# Side-chain substitutions in a minibinder against an actinomycete thioesterase domain

The surface covered by this binder consisted of an exposed β-strand, a largely nonpolar patch on a neighboring helix, and the loops around them. It belonged to a thioesterase domain-containing protein from Actinomycetes, and the binder was a 68-residue minibinder. All structures and binding effects described here were computed, and none was measured experimentally.

Target sequence: MSDTPALAPDPRLAERGTLIERLGIEVTELSAERAVATMPVEGNTQPFGLLHGGATAALAETLGSYAAVVHAGPGRTAVGIELSATHHRSARAGVVTGTARAVHLGRSLATYDVVIEDQSGRRLCTARLTCMLIDAR

Starting binder sequence: SDADYEYIDKRGDYLTIIQRFRSQPKVVRRAFELQKELDELGYDIYYLRIRKRGESFYLYIKARRRKR

Co-folded model of the target and the binder:
Amino acid sequence: MSDTPALAPDPRLAERGTLIERLGIEVTELSAERAVATMPVEGNTQPFGLLHGGATAALAETLGSYAAVVHAGPGRTAVGIELSATHHRSARAGVVTGTARAVHLGRSLATYDVVIEDQSGRRLCTARLTCMLIDAR
Amino acid sequence: SDADYEYIDKRGDYLTIIQRFRSQPKVVRRAFELQKELDELGYDIYYLRIRKRGESFYLYIKARRRKR
Repeated sequence: MSDTPALAPDPRLAERGTLIERLGIEVTELSAERAVATMPVEGNTQPFGLLHGGATAALAETLGSYAAVVHAGPGRTAVGIELSATHHRSARAGVVTGTARAVHLGRSLATYDVVIEDQSGRRLCTARLTCMLIDAR
Repeated sequence: SDADYEYIDKRGDYLTIIQRFRSQPKVVRRAFELQKELDELGYDIYYLRIRKRGESFYLYIKARRRKR
């Protein structure tokens, strides 16, 4: 038991208790240049029944971070260092979709623009995430 | 791996892998595992994509063997 080296996390352990799981985020496309995910409004509302702006921001962070990790490649990972989010409209029900597109894919930094829309295609949030690329060891 | 379908094609220095999963966390984890595994085997990944199709998640990887 104690002789097991510290290796990459067991995927089953990494899947439990994550914010991604709690928010119901489902990634439907992922590449270094683009990521798409959905998130339900139900279960992610603030006390007045509107989609919580923090949940929307977490969706944006998730999308950019996953895409940045793909860009970083083996032996490296990505950590978000700056997130901005402007919330234009609220949602009360249904599913929202986030789309991240790469603005800059560098050796040290990756930046993504993220748009989150409701099922009618109305823009709910405009976000930008910058990630720093670091060694994963 | 937790893939319920796998296709592997090797042609010269090029490798194509397609794997199918029922679970989004599993496909994401597998993508990052393959990045590490293929690097250790001497391959550079030049294409990596996840796509949901119906109730399944597909991982697409294309890689090229590094020269020694």

In the starting model, the binder's third strand paired with the target strand through backbone hydrogen bonds, from Ile50 to target Leu30 and from Lys52 to target Thr28. The binder's helix laid Val28 and Phe32 against target Tyr66. Each mutant was made from the best design so far and compared with it.

## The paired strand

Lys52 to Val, in the binder's third strand, was predicted to weaken binding. The lysine had rested against target Glu26 and Thr28 and formed a salt bridge with Glu26. Valine suits a strand but has neither the reach nor the charge for that bridge. This may explain the loss, although the mutant could not be placed reliably on the target.

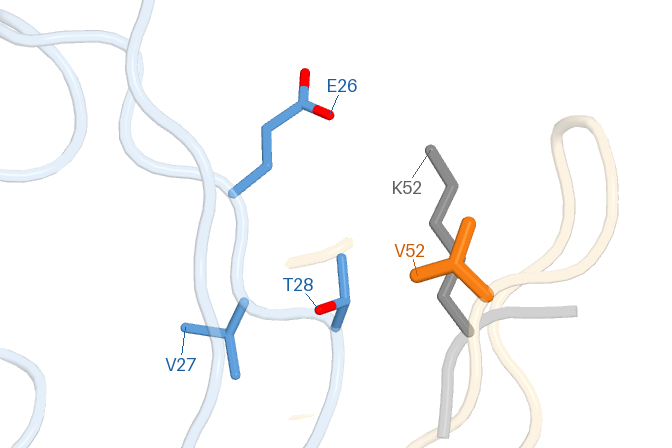
Binder Lys52 to Val beside target Glu26, Val27 and Thr28, with the old side chain in gray, the new one in orange and target residues in blue. Throughout, dashed lines are the polar contacts of just the one model drawn; the text counts only contacts that most of the models share.

Leu48 to Trp and Arg51 to Lys, made together in the same strand, came out behind in the prediction. Leu48 had contacted target Val70, whereas Arg51 had only grazed target Thr28 and Glu29. Crowding by the indole is plausible, but the binder's placement was uncertain and neither substitution was tested alone.

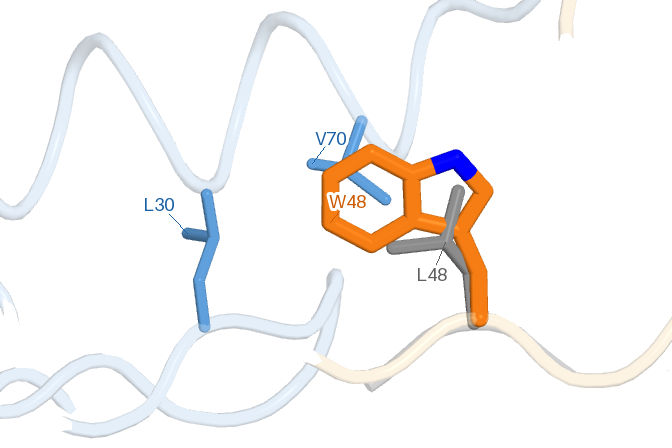
Binder Leu48 to Trp, with target Leu30 and Val70.

## The binder helix and the periphery

Gln35 to Met, in the binder helix, was computed to be favorable and was carried forward. Glutamine had donated a hydrogen bond to the backbone of target Val70, while methionine lay against target Val70 and Gly73. A flexible nonpolar chain probably suited this site because it could be buried without the cost of stripping water from an amide.

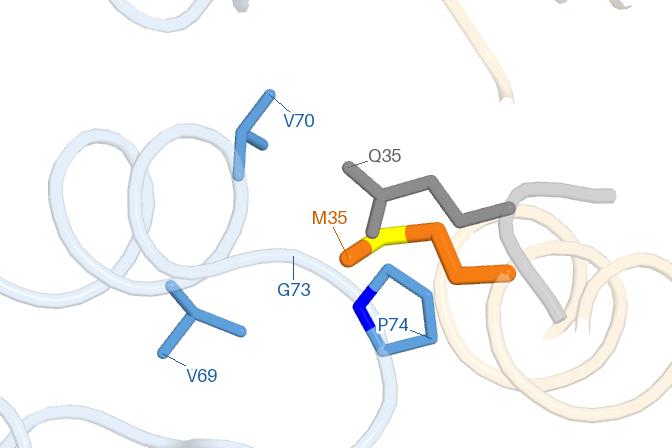
Binder Gln35 to Met near target Val69, Val70, Gly73 and Pro74.

A mutant combining Leu15 to Tyr in the second strand with Leu41 to Ile in the helix scored below the best design so far. Neither leucine had kept a steady contact with the target, and their replacements merely brushed target Asp3 and Pro5, respectively. These contacts did not explain the result.

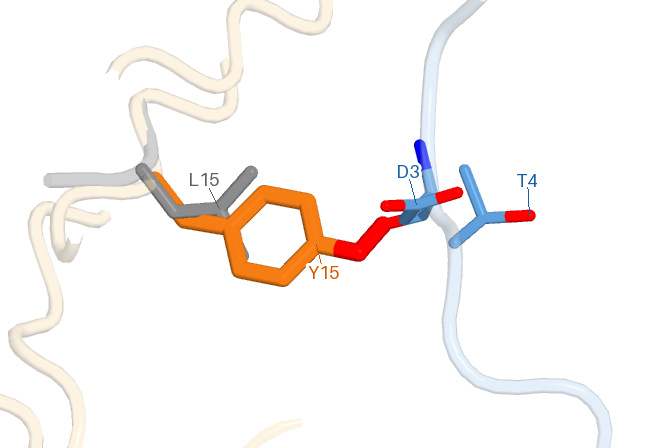
Binder Leu15 to Tyr, with target Asp3 and Thr4.

Gln24 to Ile with Asp39 to Ile, toward opposite ends of the helix, was predicted to destabilize the complex severely. Gln24 had lain against target Glu26 and Val27, and Asp39 against target Pro74. The mutant gave no dependable binding geometry. Both substitutions put a β-branched, nonpolar residue in place of a polar one, and their effects could not be separated.

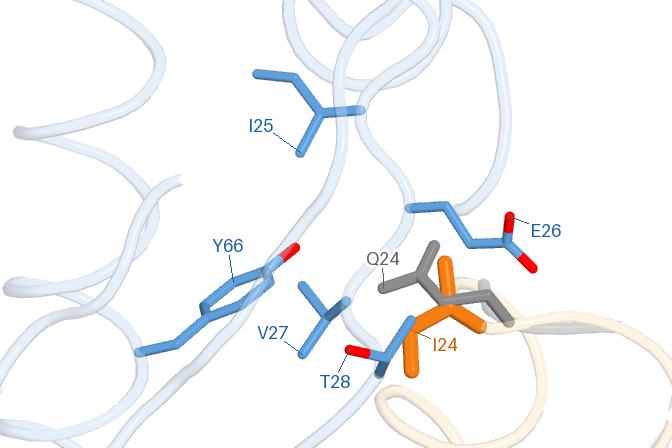
Binder Gln24 to Ile, with the mutant laid onto the earlier design's pose, near target Ile25, Glu26, Val27, Thr28 and Tyr66.

Met35 to Tyr came out far behind in the prediction. Methionine had fitted against target Val70 and Gly73, but with tyrosine no convincing arrangement of the complex emerged. The rigid ring may have been too bulky for a site that accommodated the slimmer glutamine and methionine.

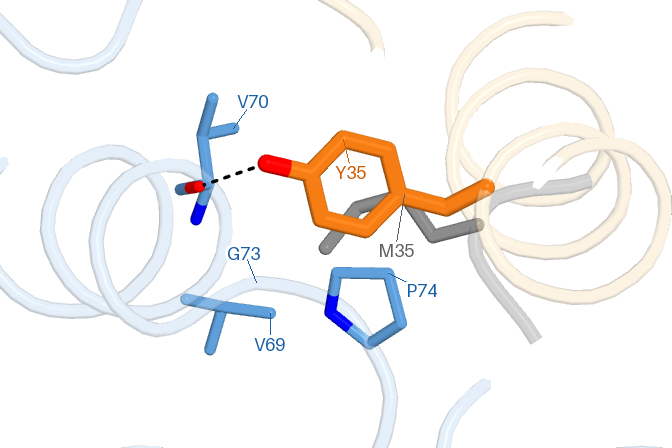
Binder Met35 to Tyr beside target Val69, Val70, Gly73 and Pro74.

Asp39 to Pro was computed to be strongly unfavorable. The model was too uncertain to show what became of the contact with target Pro74. Proline lacks the amide hydrogen needed for helical hydrogen bonding, so distortion of this late turn of the binder helix was a likely cause.

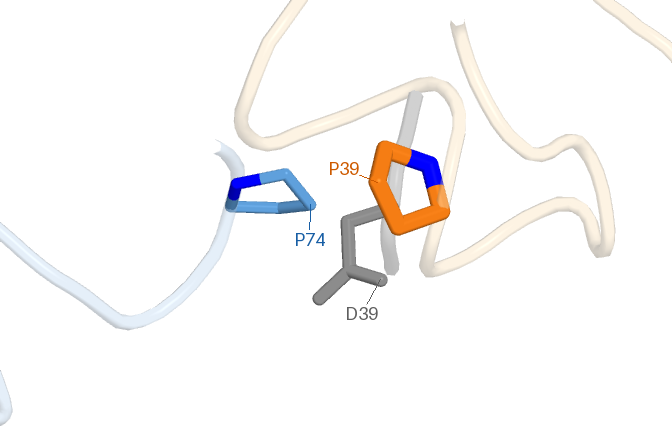
Binder Asp39 to Pro, with target Pro74.

Lys10 to Arg, in the binder's first strand, left predicted binding essentially unchanged and was not kept. The positive charge was conserved, and neither side chain made a lasting contact with the target.

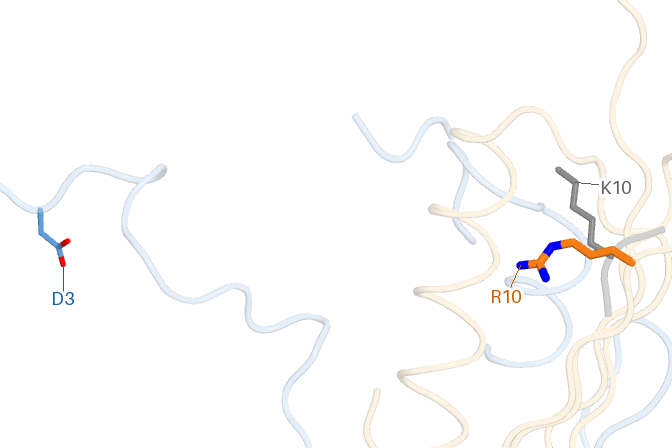
Binder Lys10 to Arg, with target Asp3.

## The helix face at target Tyr66 and its flanks

Val28 to Ile was predicted to strengthen binding and joined Met35 in the best design so far. Isoleucine preserved the contact with target Tyr66 and also reached target Leu13. One turn away, binder Gln24 gained hydrogen bonds to the backbone of target Ile25 and Val27. The extra carbon may have filled a small gap and helped seat the helix.

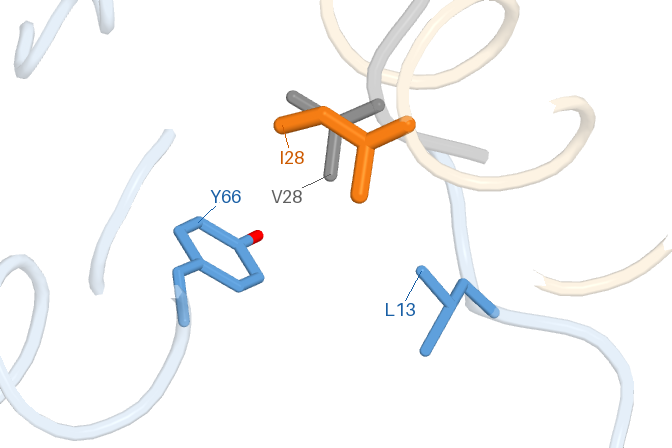
Binder Val28 to Ile, with target Leu13 and Tyr66.

At the same position, Ile28 to Trp scored far below the best design so far. Tryptophan touched target Val27, Leu30 and Tyr66 but gave up Leu13. Binder Gln24 also lost its packing against target Val27, as did binder Phe32 against target Tyr66. The large ring apparently made its contacts at the expense of its neighbors.

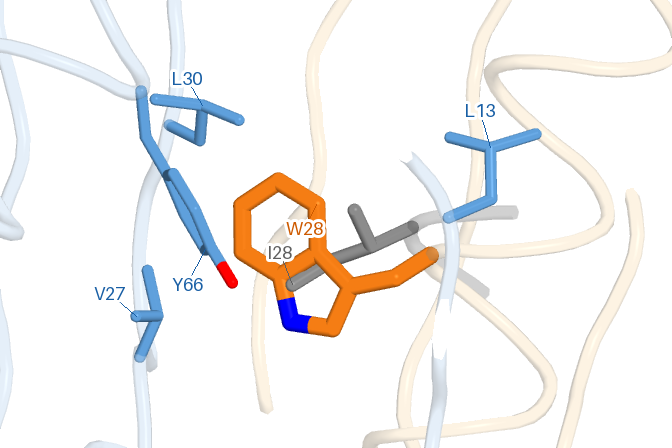
Binder Ile28 to Trp among target Leu13, Val27, Leu30 and Tyr66.

Ile28 to Leu together with Arg29 to Tyr was computed to be unfavorable. Leu28 retained target Tyr66 but not Leu13, and position 29 exchanged a salt bridge with target Glu15 for contacts with target Pro9 and Pro11. Farther along the helix, Phe32 parted from target Leu13 and Met35 from target Val70. Either substitution could have shifted the helix.

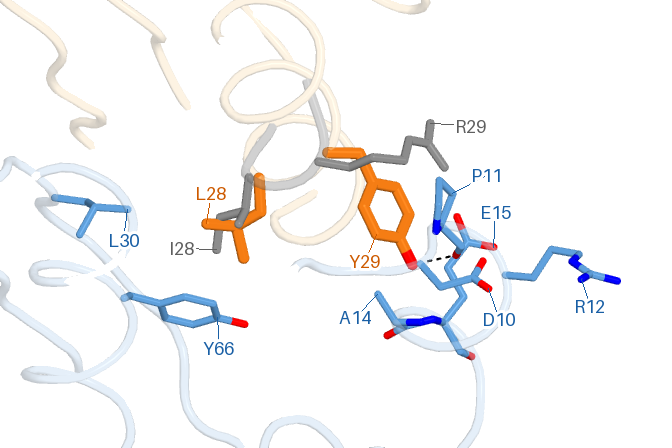
Binder Arg29 to Tyr and Ile28 to Leu, with target residues including Pro11, Glu15 and Tyr66.

Combining Asp39 to Ile with Phe57 to Met, in the fourth strand, was predicted to weaken binding greatly. Ile39 still met target Pro74, now also touched by binder Met35. Met57, however, lost the ring's contact with target Glu26 and only skimmed target Val27. Binder Pro25 and Arg29 lost their interactions with target Glu15, and Phe32 left target Tyr66. Ile39 had now appeared in two very unfavorable mutants, which cast suspicion on it without isolating its effect.

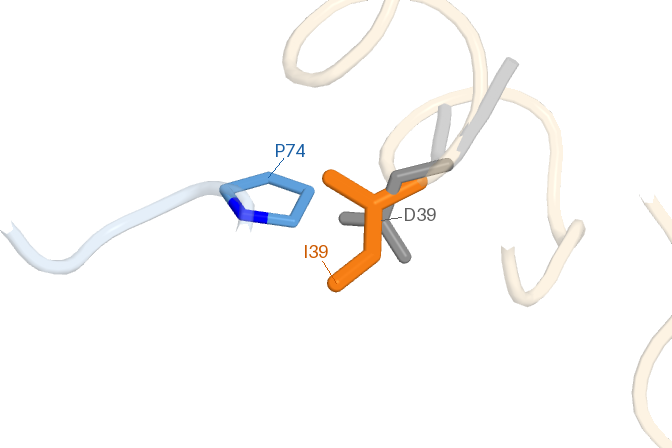
Binder Asp39 to Ile beside target Pro74.

## The strand pairing and the surrounding loops

Ile50 to Met, in the third strand, came out ahead in the prediction and was adopted. The backbone hydrogen bond and packing with target Leu30 persisted, while the longer side chain also reached target Val27 and Thr28. Broader coverage of the target strand probably accounted for the gain.

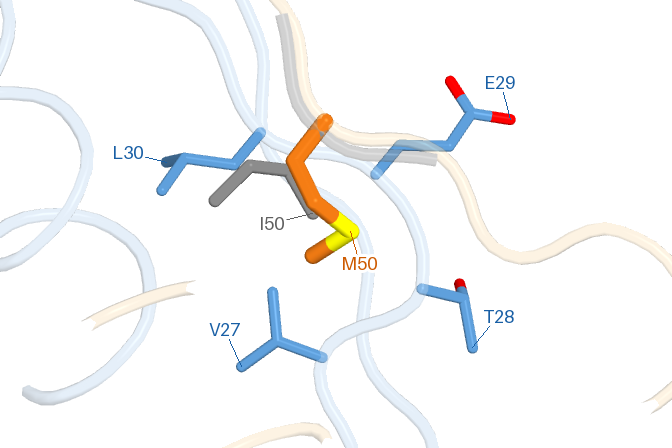
Binder Ile50 to Met along target Val27, Thr28, Glu29 and Leu30.

Pro25 to Phe, early in the helix, together with the reversion Met50 to Ile, was predicted to stabilize the complex, and both were carried forward. Proline had touched target Glu15, whereas phenylalanine spread across target Leu13, Ala14 and Glu15. Ile50 again contacted only target Leu30, binder Arg29 lost its salt bridge and packing with target Glu15, and Gln24 stopped packing against target Val27. Because this mutant differed from the earlier best design with Ile28 and Ile50 only at position 25, its advantage over that design could be assigned to Pro25 to Phe. The reversion itself was not shown to help.

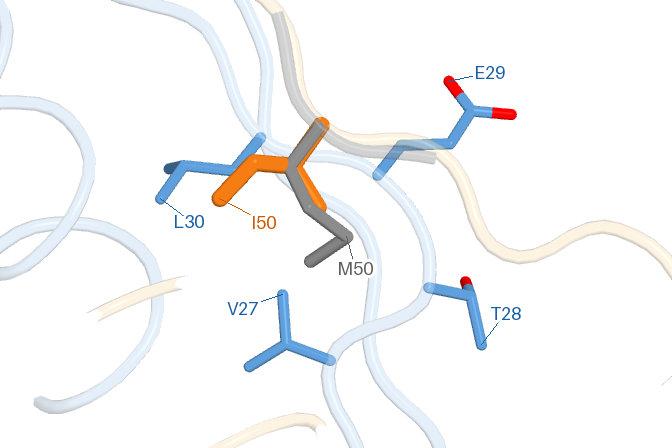
Binder Met50 to Ile along target Val27, Thr28, Glu29 and Leu30.

The mutant with Lys36 to Asp in the helix and Arg49 to Leu in the third strand scored above the best design so far and replaced it. Lys36 had sat near the like charge of target Arg12, whereas aspartate accepted a hydrogen bond from the backbone of target Gly75. Arg49 had scarcely reached target Leu30 and Ser31, while leucine settled against target Glu29. Reduced repulsion, the hydrogen bond and the new packing could each have contributed.

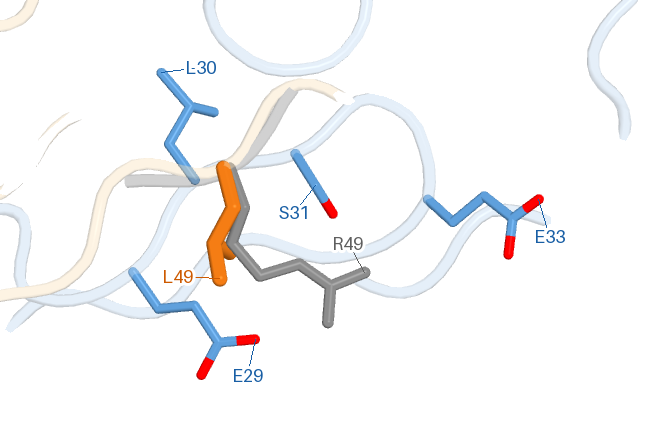
Binder Arg49 to Leu near target Glu29, Leu30, Ser31 and Glu33.

## The binder's aromatic side chains

Phe32 to Tyr, in the middle of the helix, was computed to be neutral and was not retained. The ring stayed against target Val69, while a hydrogen bond to the backbone of target Tyr66 replaced packing on that residue. The new bond may only have repaid the lost packing and the cost of desolvating a hydroxyl.

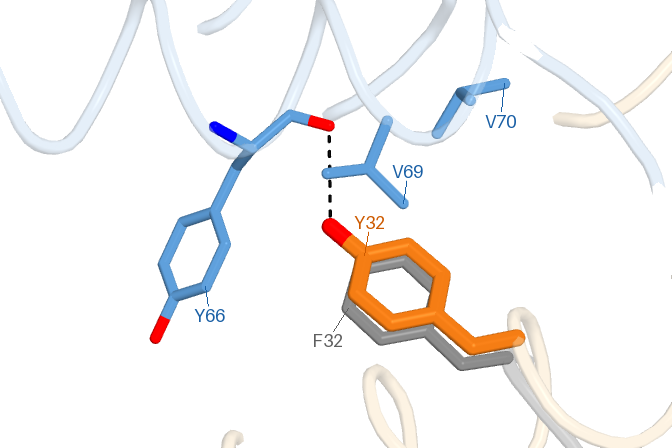
Binder Phe32 to Tyr, with target Tyr66, Val69 and Val70.

Phe57 to Trp scored about level with the best design so far, so phenylalanine stayed. The indole maintained the contact with target Glu26 and added a hydrogen bond to the backbone of target Val27. Such a bond may gain little when it displaces a similar bond to water.

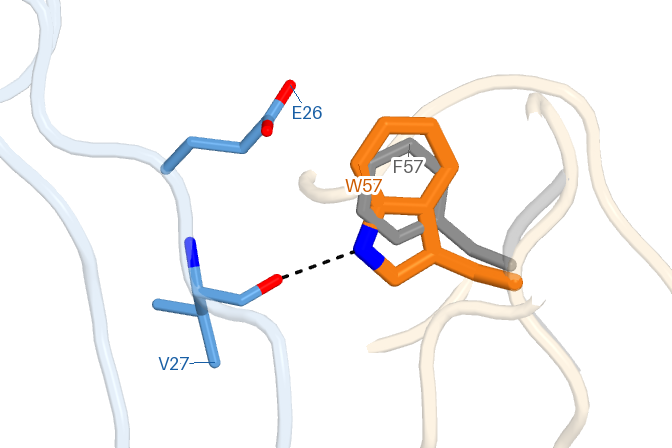
Binder Phe57 to Trp beside target Glu26 and Val27.

Pairing Phe25 to Val with Phe57 to Trp made no appreciable difference to predicted binding, and neither was kept. Trp57 made the same contacts as before. In the best design so far, Phe25 now rested only on target Glu15, and valine did likewise. Since Trp57 alone was neutral, an aromatic ring at position 25 appeared dispensable.

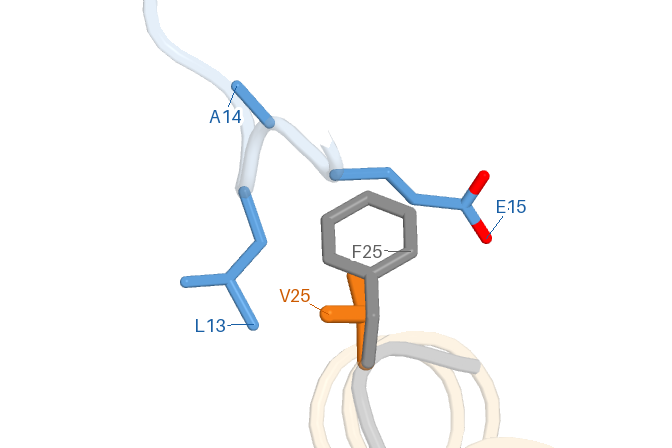
Binder Phe25 to Val near target Leu13, Ala14 and Glu15.

Phe25 to Trp came out roughly even in the prediction and was set aside. Tryptophan formed a hydrogen bond with target Glu15 and lay against target Glu15, Ile20 and Glu21, without evident benefit. The similar results for valine, phenylalanine and tryptophan suggested that the earlier gain owed more to removing proline than to adding a ring.

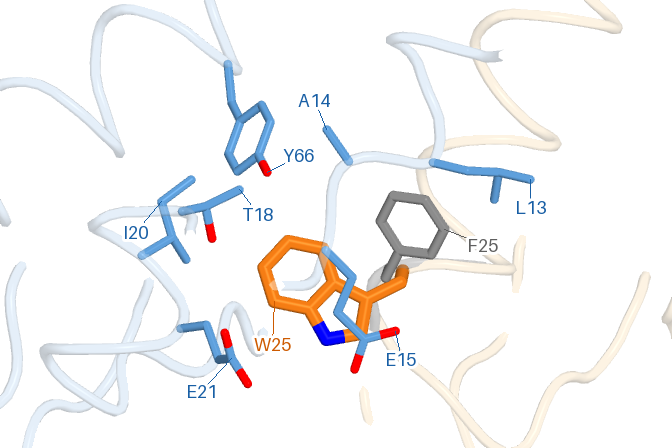
Binder Phe25 to Trp, with target residues including Glu15, Ile20 and Glu21.

## The whole interface

The best design overall was the mutant that introduced Asp36 and Leu49, and it also carried Pro25 to Phe, Val28 to Ile and Gln35 to Met. It scored far above the starting design, and its interface was predicted with confidence.

Final binder sequence: SDADYEYIDKRGDYLTIIQRFRSQFKVIRRAFELMDELDELGYDIYYLLIRKRGESFYLYIKARRRKR

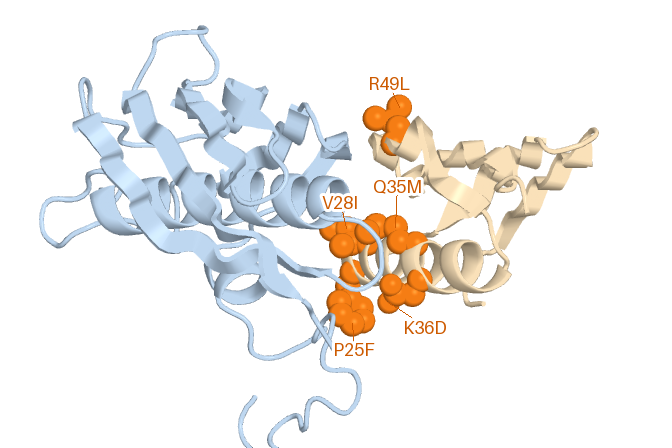
The final complex, with the target in pale blue, the binder in pale orange and the side chains that differ from the start as orange spheres.

Along the target strand, the predictions favored backbone pairing from binder positions 50 and 52, with methionine or isoleucine at 50 and a lysine at 52 that reached target Glu26. Binder position 57 accepted either phenylalanine or tryptophan against the same glutamate, and Gln24 supplied hydrogen bonds to the nearby target backbone.

Over the target helix, they favored nonpolar side chains of moderate size: isoleucine at binder position 28 and methionine at 35, alongside Leu48 and either phenylalanine or tyrosine at 32. At the margins, Asp36 and Leu49 were favored as a pair over two basic residues, and position 25 tolerated valine, phenylalanine or tryptophan.

The predictions argued against large rings at binder positions 28 and 35, valine at 52, and proline at 25 or 39. Every mutant that replaced Asp39 fell far behind, although only proline was tested alone. Added hydrogen bonds or wider contacts at a single position did not guarantee stronger predicted binding, particularly when neighboring residues lost their packing.